Side-chain changes in a minibinder against succinate dehydrogenase assembly factor 2

The target is succinate dehydrogenase assembly factor 2 from Fastidiosibacteraceae, possibly a single domain of it.

Target sequence: MQSDSDDTLKRIRWAARRGMLELDLVLSAYVENCYLQASDVEKQQFNRLLTCEDQDLFGWFIQSKPVDKVHNDIVKKVLQAKKDAAAKQVKSKCSSTVNKGGECD

Starting 89-residue minibinder: SLPALERFLKELGLSEEQRKSFLAMMKEYVADVGPDKFDKESFIIIARSNSEFRRAARKKYGKKALEKVEKYLDNNPEVLRDAKAWAAQ

Predicted complex (target, then binder):
């Protein structure tokens, strides 16, 4: 029997596919790292965000255009998820390339 | 047979090849997510994921095209019935 969490994640991955590489990377960071653990309210905010047109999403996430007020909270959380994923990647890279003693590039 | 679904896709202006591609994407979705979860939201998710569909819907409906597609599905339930039947095959 397939788990409800697995089904939910598969549906939201489909919903986040826009066919625009930069935008898809931003949305996937939130989907893979945050969505399942988000509150029901936050999930609804993200689901509603995904109903927006690609041009609006691209403007907000990629071009840093002013965000419609109704989506402000969720856009902030998606951007934070991207920042957190980037920070985690830097930490992992630093750990794998640095010997003991605090060298980290 | 999927007469309402095919008519809707034709009315959007999708070519035969584009309609076959959309139907194939529906099968891909069902294989991944599961057929017992196919609903109106599933249809809209697939439509939003398909660039040819988005382009055609934007041409026909303008801004907020997929909201208008959703409204069309509400007013023409036979389209979703056909889609569910296709998904169940």
């Amino acid at each position: 029997m397939q788990s409800d969490s697995d089904d939910t994640l598969k549906r939201i991955r489909w919903a986040a596919r826009r066919g625009m590489l930069e935008l898809d990377l931003v949305l996937s960071a939130y989907v893979e790292n945050c969505y399942l653990q988000a509150s029901d309210v936050e999930k609804q905010q993200f689901n509603r965000l995904l109903t927006c047109e690609d041009q609006d999403l691209f403007g907000w996430f990629i071009q840093s255009k002013p965000v419609d007020k109704v989506h402000n909270d969720i856009v902030k959380k998606v951007l934070q998820a991207k920042k957190d994923a980037a920070a985690k990647q830097v930490k992992s890279k630093c750990s794998s390339t640095v010997n003991k003693g605090g060298e980290c590039d | 047979s999927l007469p309402a679904l095919e008519r809707f896709l034709k009315e959007l202006g999708l070519s035969e090849e584009q309609r076959k591609s959309f139907l194939a994407m529906m099968k891909e979705y069902v294989a991944d997510v599961g057929p017992d979860k196919f609903d109106k939201e599933s249809f809209i998710i697939i439509a939003r994921s398909n660039s040819e569909f988005r382009r055609a819907a934007r041409k026909k409906y303008g801004k907020k095209a997929l909201e208008k597609v959703e409204k069309y599905l509400d007013n023409n339930p036979e389209v979703l019935r056909d889609a569910k039947a296709w998904a169940a095959q």

All structures and shifts in binding described here are computed predictions, not experimental observations.

The R48D variant looks, in prediction, like a far worse binder than the starting design, the first incumbent. R48, in binder helix 3, hydrogen-bonds to the backbone of target L50 and rests against target R18 despite their shared charge. Aspartate would seem to complement R18, yet the variant has no reliable bound structure. Its side chain may be too short, and it cannot donate a hydrogen bond.

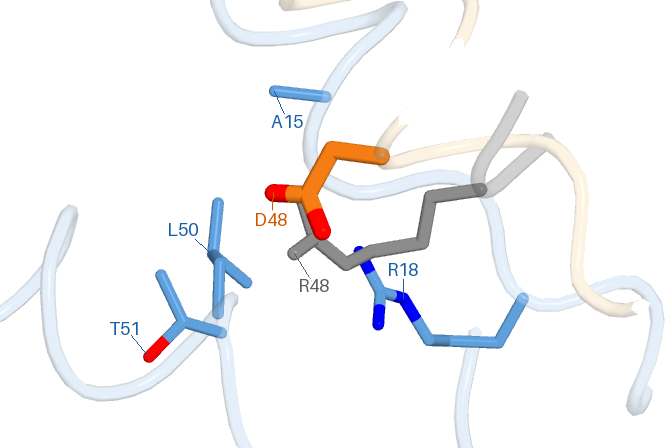
R48D beside target A15, R18, L50 and T51, with the old side chain gray, the new one orange and target residues blue. The close-ups each come from a single predicted structure, whose polar contacts are dashed; some don't hold up in repeat predictions, and the text doesn't count them.

For the V33Y/E41Y variant, the predicted affinity declines sharply. In the incumbent, V33 in binder helix 2 lies against target K10, and E41 in helix 3 forms a salt bridge with target R11. With two tyrosines, the binder cannot be placed with confidence. The rings may crowd this patch, although the pair does not show which is responsible.

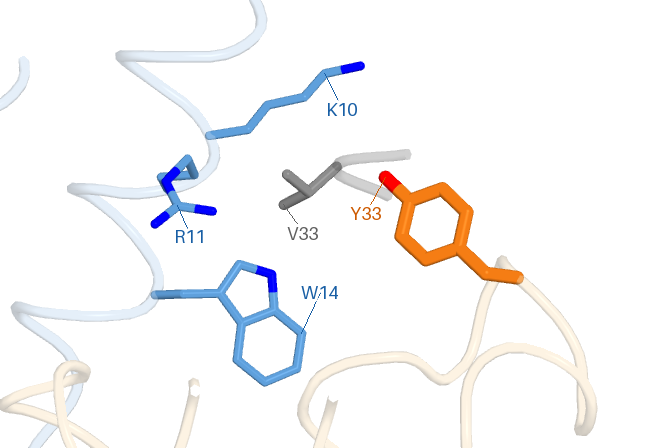
V33Y, overlaid on the earlier design's pose, with target K10, R11 and W14.

The D39L variant's modelled binding parallels the incumbent's, and the change is not kept. D39, in a binder loop, forms a salt bridge with target R11, whereas leucine finds no lasting partner. Binder E41 also loses its bridge to R11, and binder K37 trades a backbone hydrogen bond to it for a close approach of like charges. These particular links appear dispensable.

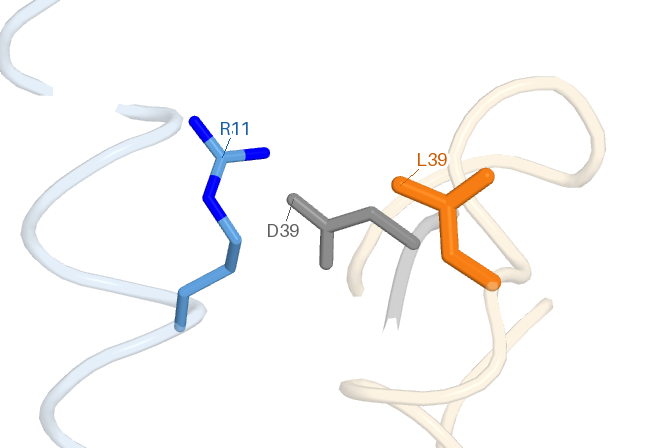
D39L next to target R11.

With R48Q, predicted binding goes up, and this variant becomes the incumbent. Glutamine keeps the hydrogen bond to the backbone of target L50, packs against that residue and adds a bond to the backbone of target A15. It also removes a positive charge from beside target R18. A neutral amide plausibly relieves repulsion while still donating hydrogen bonds, as aspartate cannot.

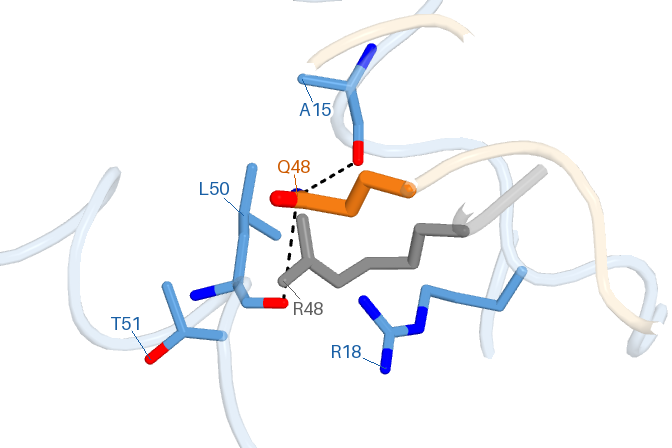
R48Q among target A15, R18, L50 and T51.

For the E41Y variant, we would expect binding to be much weaker than the incumbent's. Replacing the glutamate that pairs with target R11 is enough to leave no dependable binding pose. Because the D39L variant loses the same salt bridge harmlessly, the ring's bulk or the missing negative charge is a likelier cause than the broken bridge itself.

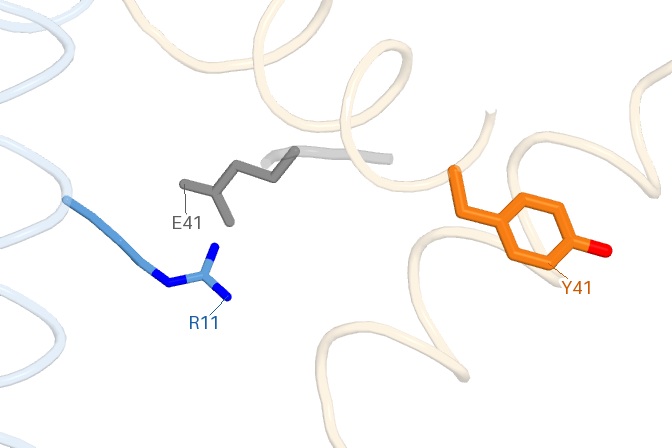
E41Y, superimposed on the earlier design's pose, with target R11.

The Y29K variant is predicted to be a much worse binder than the incumbent. Y29, in binder helix 2, packs against target W14, and with lysine there the complex becomes uncertain. The change probably both deprives W14 of an aromatic partner and brings positive charge toward target R11 and R17.

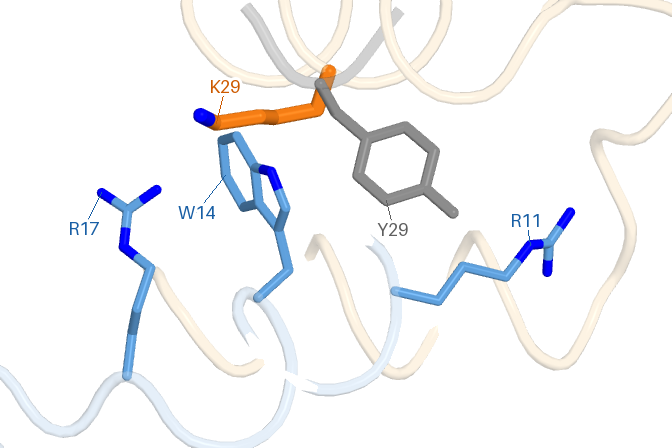
Y29K, laid over the earlier design's pose, with target R11, W14 and R17.

For the E70K variant, the computed affinity holds steady, and the incumbent stays. Position 70, in binder helix 5, makes no persistent target contact with either side chain, which may be why it tolerates a charge reversal.

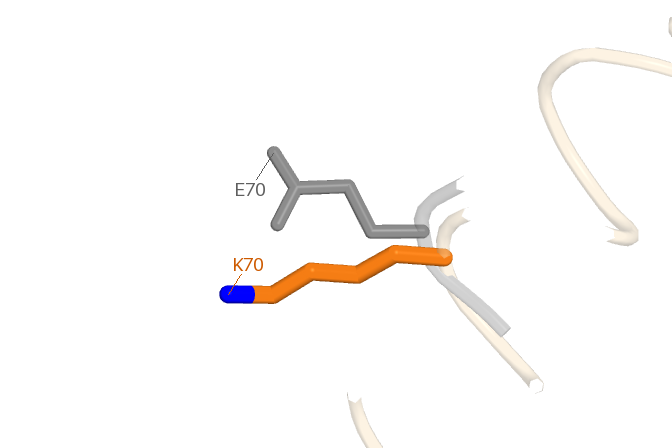
E70K, with no target residue near enough to draw.

The M25K variant's predicted binding falls far short of the incumbent's. Methionine in binder helix 2 lies against target W14, while lysine only grazes it, and binder D32 loses its backbone hydrogen bond to target K10. An added positive charge may be unwelcome near this basic target helix.

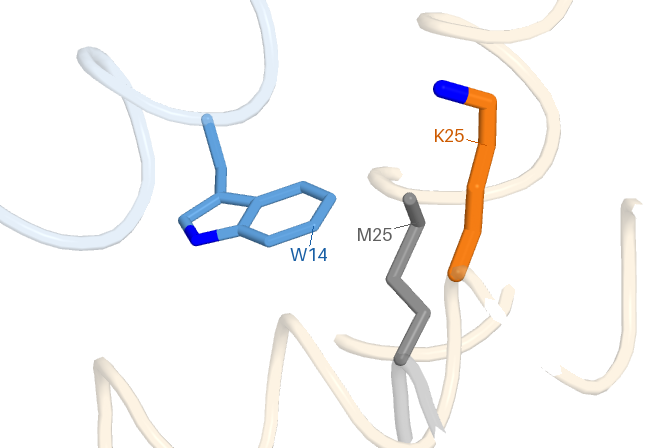
M25K beside target W14.

With M25N, modelled binding goes up, and the change is carried forward. Asparagine also makes little contact with target W14, so the lysine result more likely reflects charge or length than lost packing. Binder Q48 gives up its hydrogen bond to the backbone of target L50 as well. The contacts do not explain the gain.

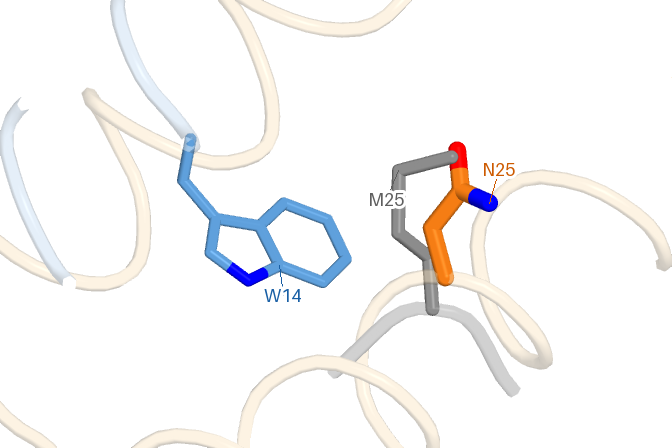
M25N beside target W14.

For the L2I/S49A variant, we would expect far weaker binding than the incumbent's. Position 2, in a binder loop, has no stable target contact before or after, and position 49 in helix 3 packs against target W14 as either serine or alanine. The serine hydroxyl may matter, but the contacts offer no clear cause.

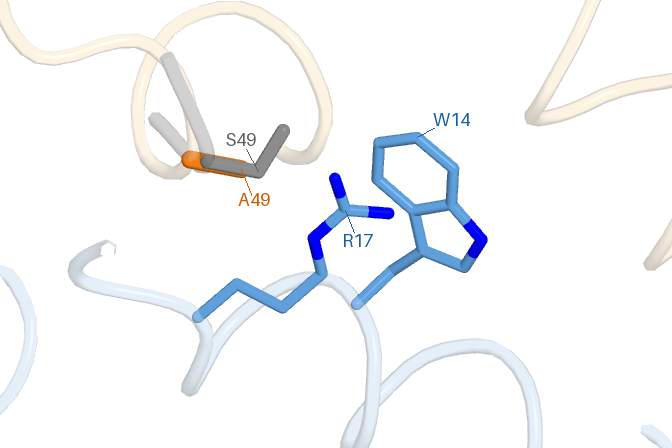
S49A near target W14 and R17.

The L2I/S42D variant looks like a better binder than the incumbent in the predictions, and both changes are kept. I2 still does not engage the target. In binder helix 3, S42 only brushes target R11, whereas aspartate forms a salt bridge with it, a natural pairing of carboxylate and guanidinium. Binder V33 gains packing against target K10 and R11, while salt bridges from binder E28 to target R17 and binder K37 to target D7 disappear. The new bridge is a plausible source of the gain, though this pair alone cannot establish that.

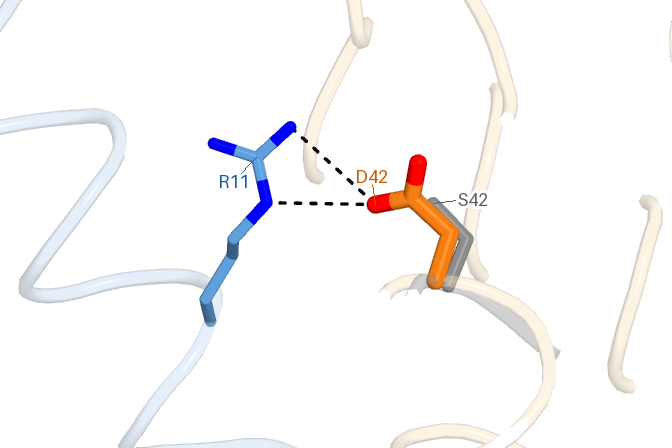
S42D next to target R11.

For the D32G/S49K variant, the predicted affinity declines steeply, and no convincing complex emerges. D32, in binder helix 2, makes a backbone hydrogen bond to target K10 and a hydrogen bond to target W14, which binder S49 also touches. Glycine could loosen the helix, and lysine could crowd W14 or repel target R17, but their effects are not separated.

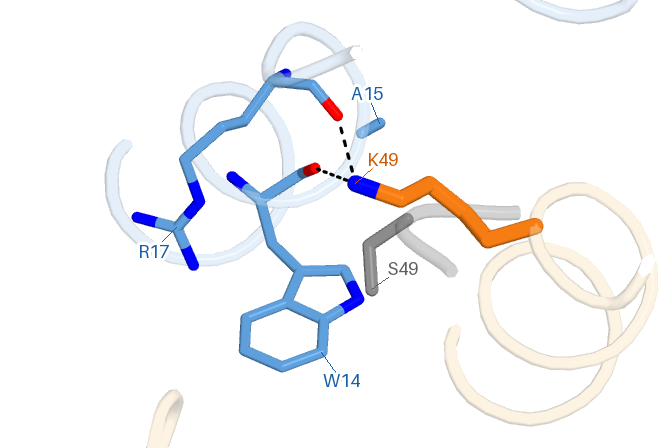
S49K among target W14, A15 and R17.

The D42S variant underperforms the incumbent in computed binding. Restoring serine removes the salt bridge to target R11, along with the packing of binder V33 against target K10 and R11 and of binder R54 against target R18. The bridges from binder E28 and K37 return but evidently do not compensate. Since I2 remains, this reversal isolates the benefit of D42.

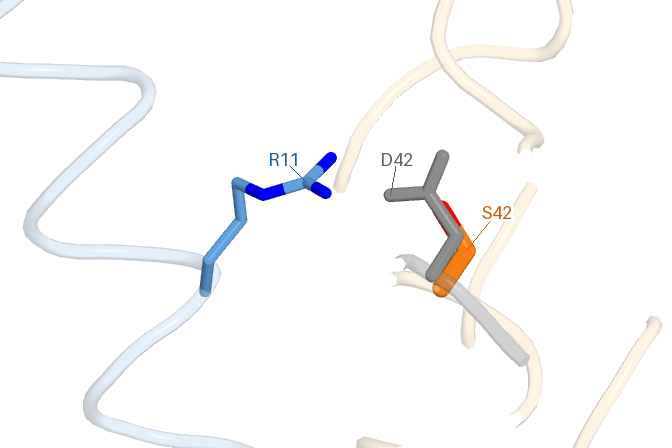
D42S next to target R11.

With D32H/D42W, predicted binding goes down a long way, and the binder's placement becomes unreliable. The pair replaces both the aspartate that hydrogen-bonds to target K10 and W14 and the one that pairs with target R11. Two larger rings without negative charge probably suit this basic surface poorly.

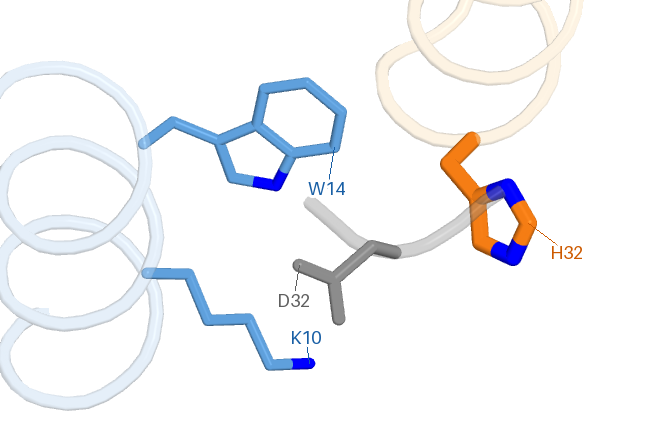
D32H, overlaid on the earlier design's pose, with target K10 and W14.

For the R54Y variant, we would expect binding to be much weaker than the incumbent's. R54, in binder helix 4, forms a salt bridge with target D54, and it packs against target R18 and hydrogen-bonds to its backbone despite their like charges. Tyrosine merely rests on target E53. The arginine's polar contacts appear to outweigh any repulsion.

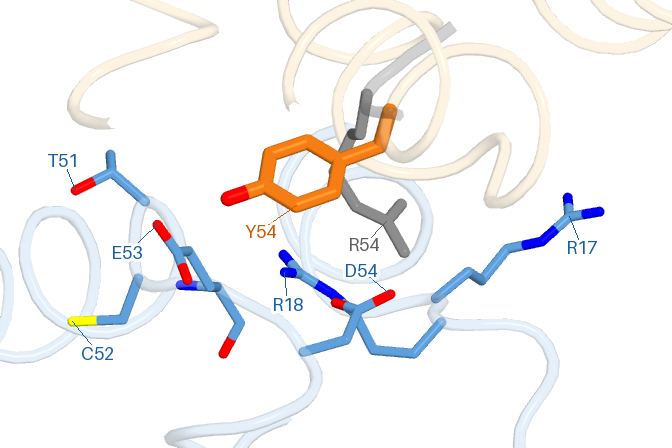
R54Y with target R17, R18, T51, C52, E53 and D54.

The Q48L/E67Y variant is modelled as a far worse binder than the incumbent. Leucine packs against target A15 and makes a backbone hydrogen bond to target R18, but lacks glutamine's bond to the A15 backbone. Position 67, in binder helix 5, has no regular target contact in either form. The lost amide is a reasonable suspect, although an effect of tyrosine on the binder's fold cannot be excluded.

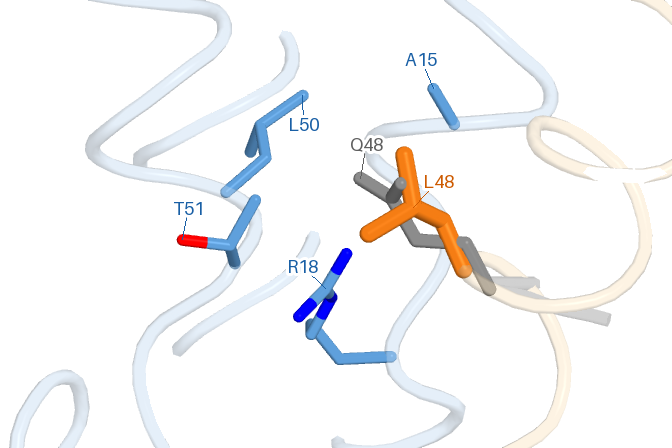
Q48L among target A15, R18, L50 and T51.

For the Y29D variant, the computed affinity declines greatly. In the incumbent, binder Y29 hydrogen-bonds to target R11 and lies against target W14, while the aspartate variant yields no trustworthy pose. Both charges fare badly here, suggesting that the position depends on the ring's packing surface.

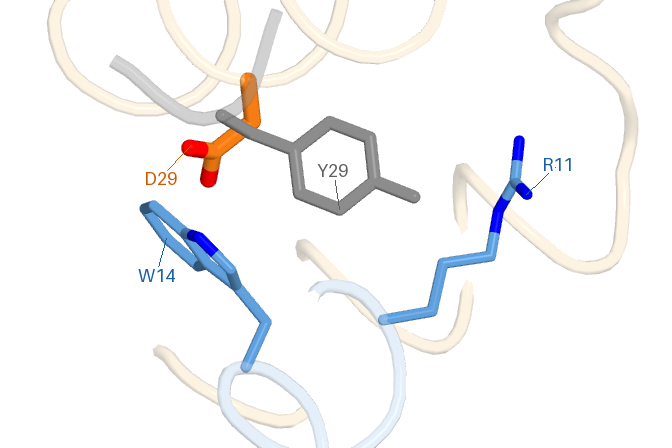
Y29D, superimposed on the earlier design's pose, with target R11 and W14.

The Q48R/R54Q variant's predicted binding trails the incumbent's by a wide margin. Arginine at binder position 48 again sits against the like charge of target R18 and loses the bond to target A15. Glutamine at binder position 54 scarcely reaches target D54 and no longer holds the R18 backbone. New packing of binder V33 against target W14 appears too little to offset this, and the result agrees with the single changes at both positions.

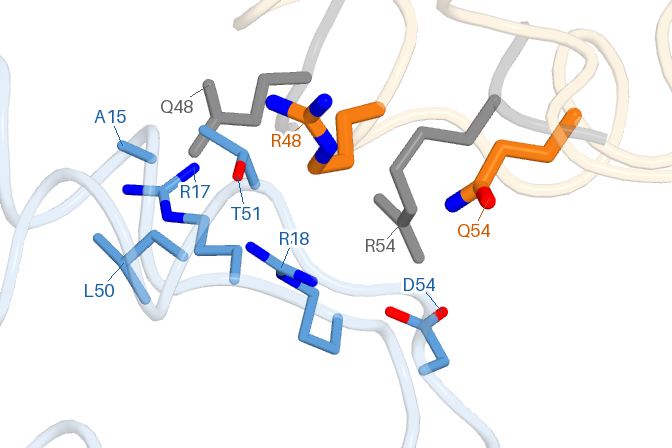
Q48R/R54Q with target A15, R17, R18, L50, T51 and D54.

The best design overall carries L2I/M25N/S42D/R48Q. It is predicted to bind far better than the starting design, and its interface is modelled with confidence.

Final sequence: SIPALERFLKELGLSEEQRKSFLANMKEYVADVGPDKFDKEDFIIIAQSNSEFRRAARKKYGKKALEKVEKYLDNNPEVLRDAKAWAAQ

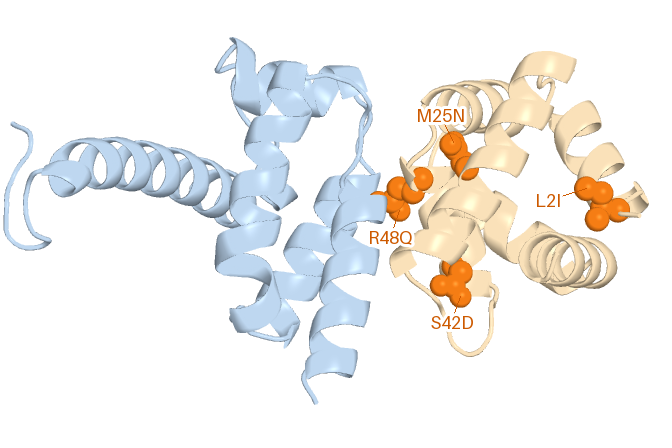
The whole final complex, with the target pale blue, the binder pale orange and side chains that differ from the start as orange spheres.

The predictions favor a binder that surrounds target W14 and complements the charges nearby. Binder E28, Y29, I45 and S49 pack against that tryptophan and D32 hydrogen-bonds to it, with the aromatic Y29 preferred over either charged replacement. Target R11 is well served by aspartate at binder position 42, supported by the aliphatic V33 and I45. Binder position 48 favors a neutral hydrogen-bond donor, glutamine, facing the backbone of target A15. Arginines at binder positions 54 and 58 pair with target D54 and E53 respectively, although only position 54 is tested. Binder position 25 favors asparagine for reasons that remain unclear.

The predictions argue against lysine at binder positions 25 and 29, tyrosine at 41, either arginine or aspartate at 48, and giving up D42 or R54. Replacing binder D32 or S49 also looks risky, though that evidence comes only from paired changes.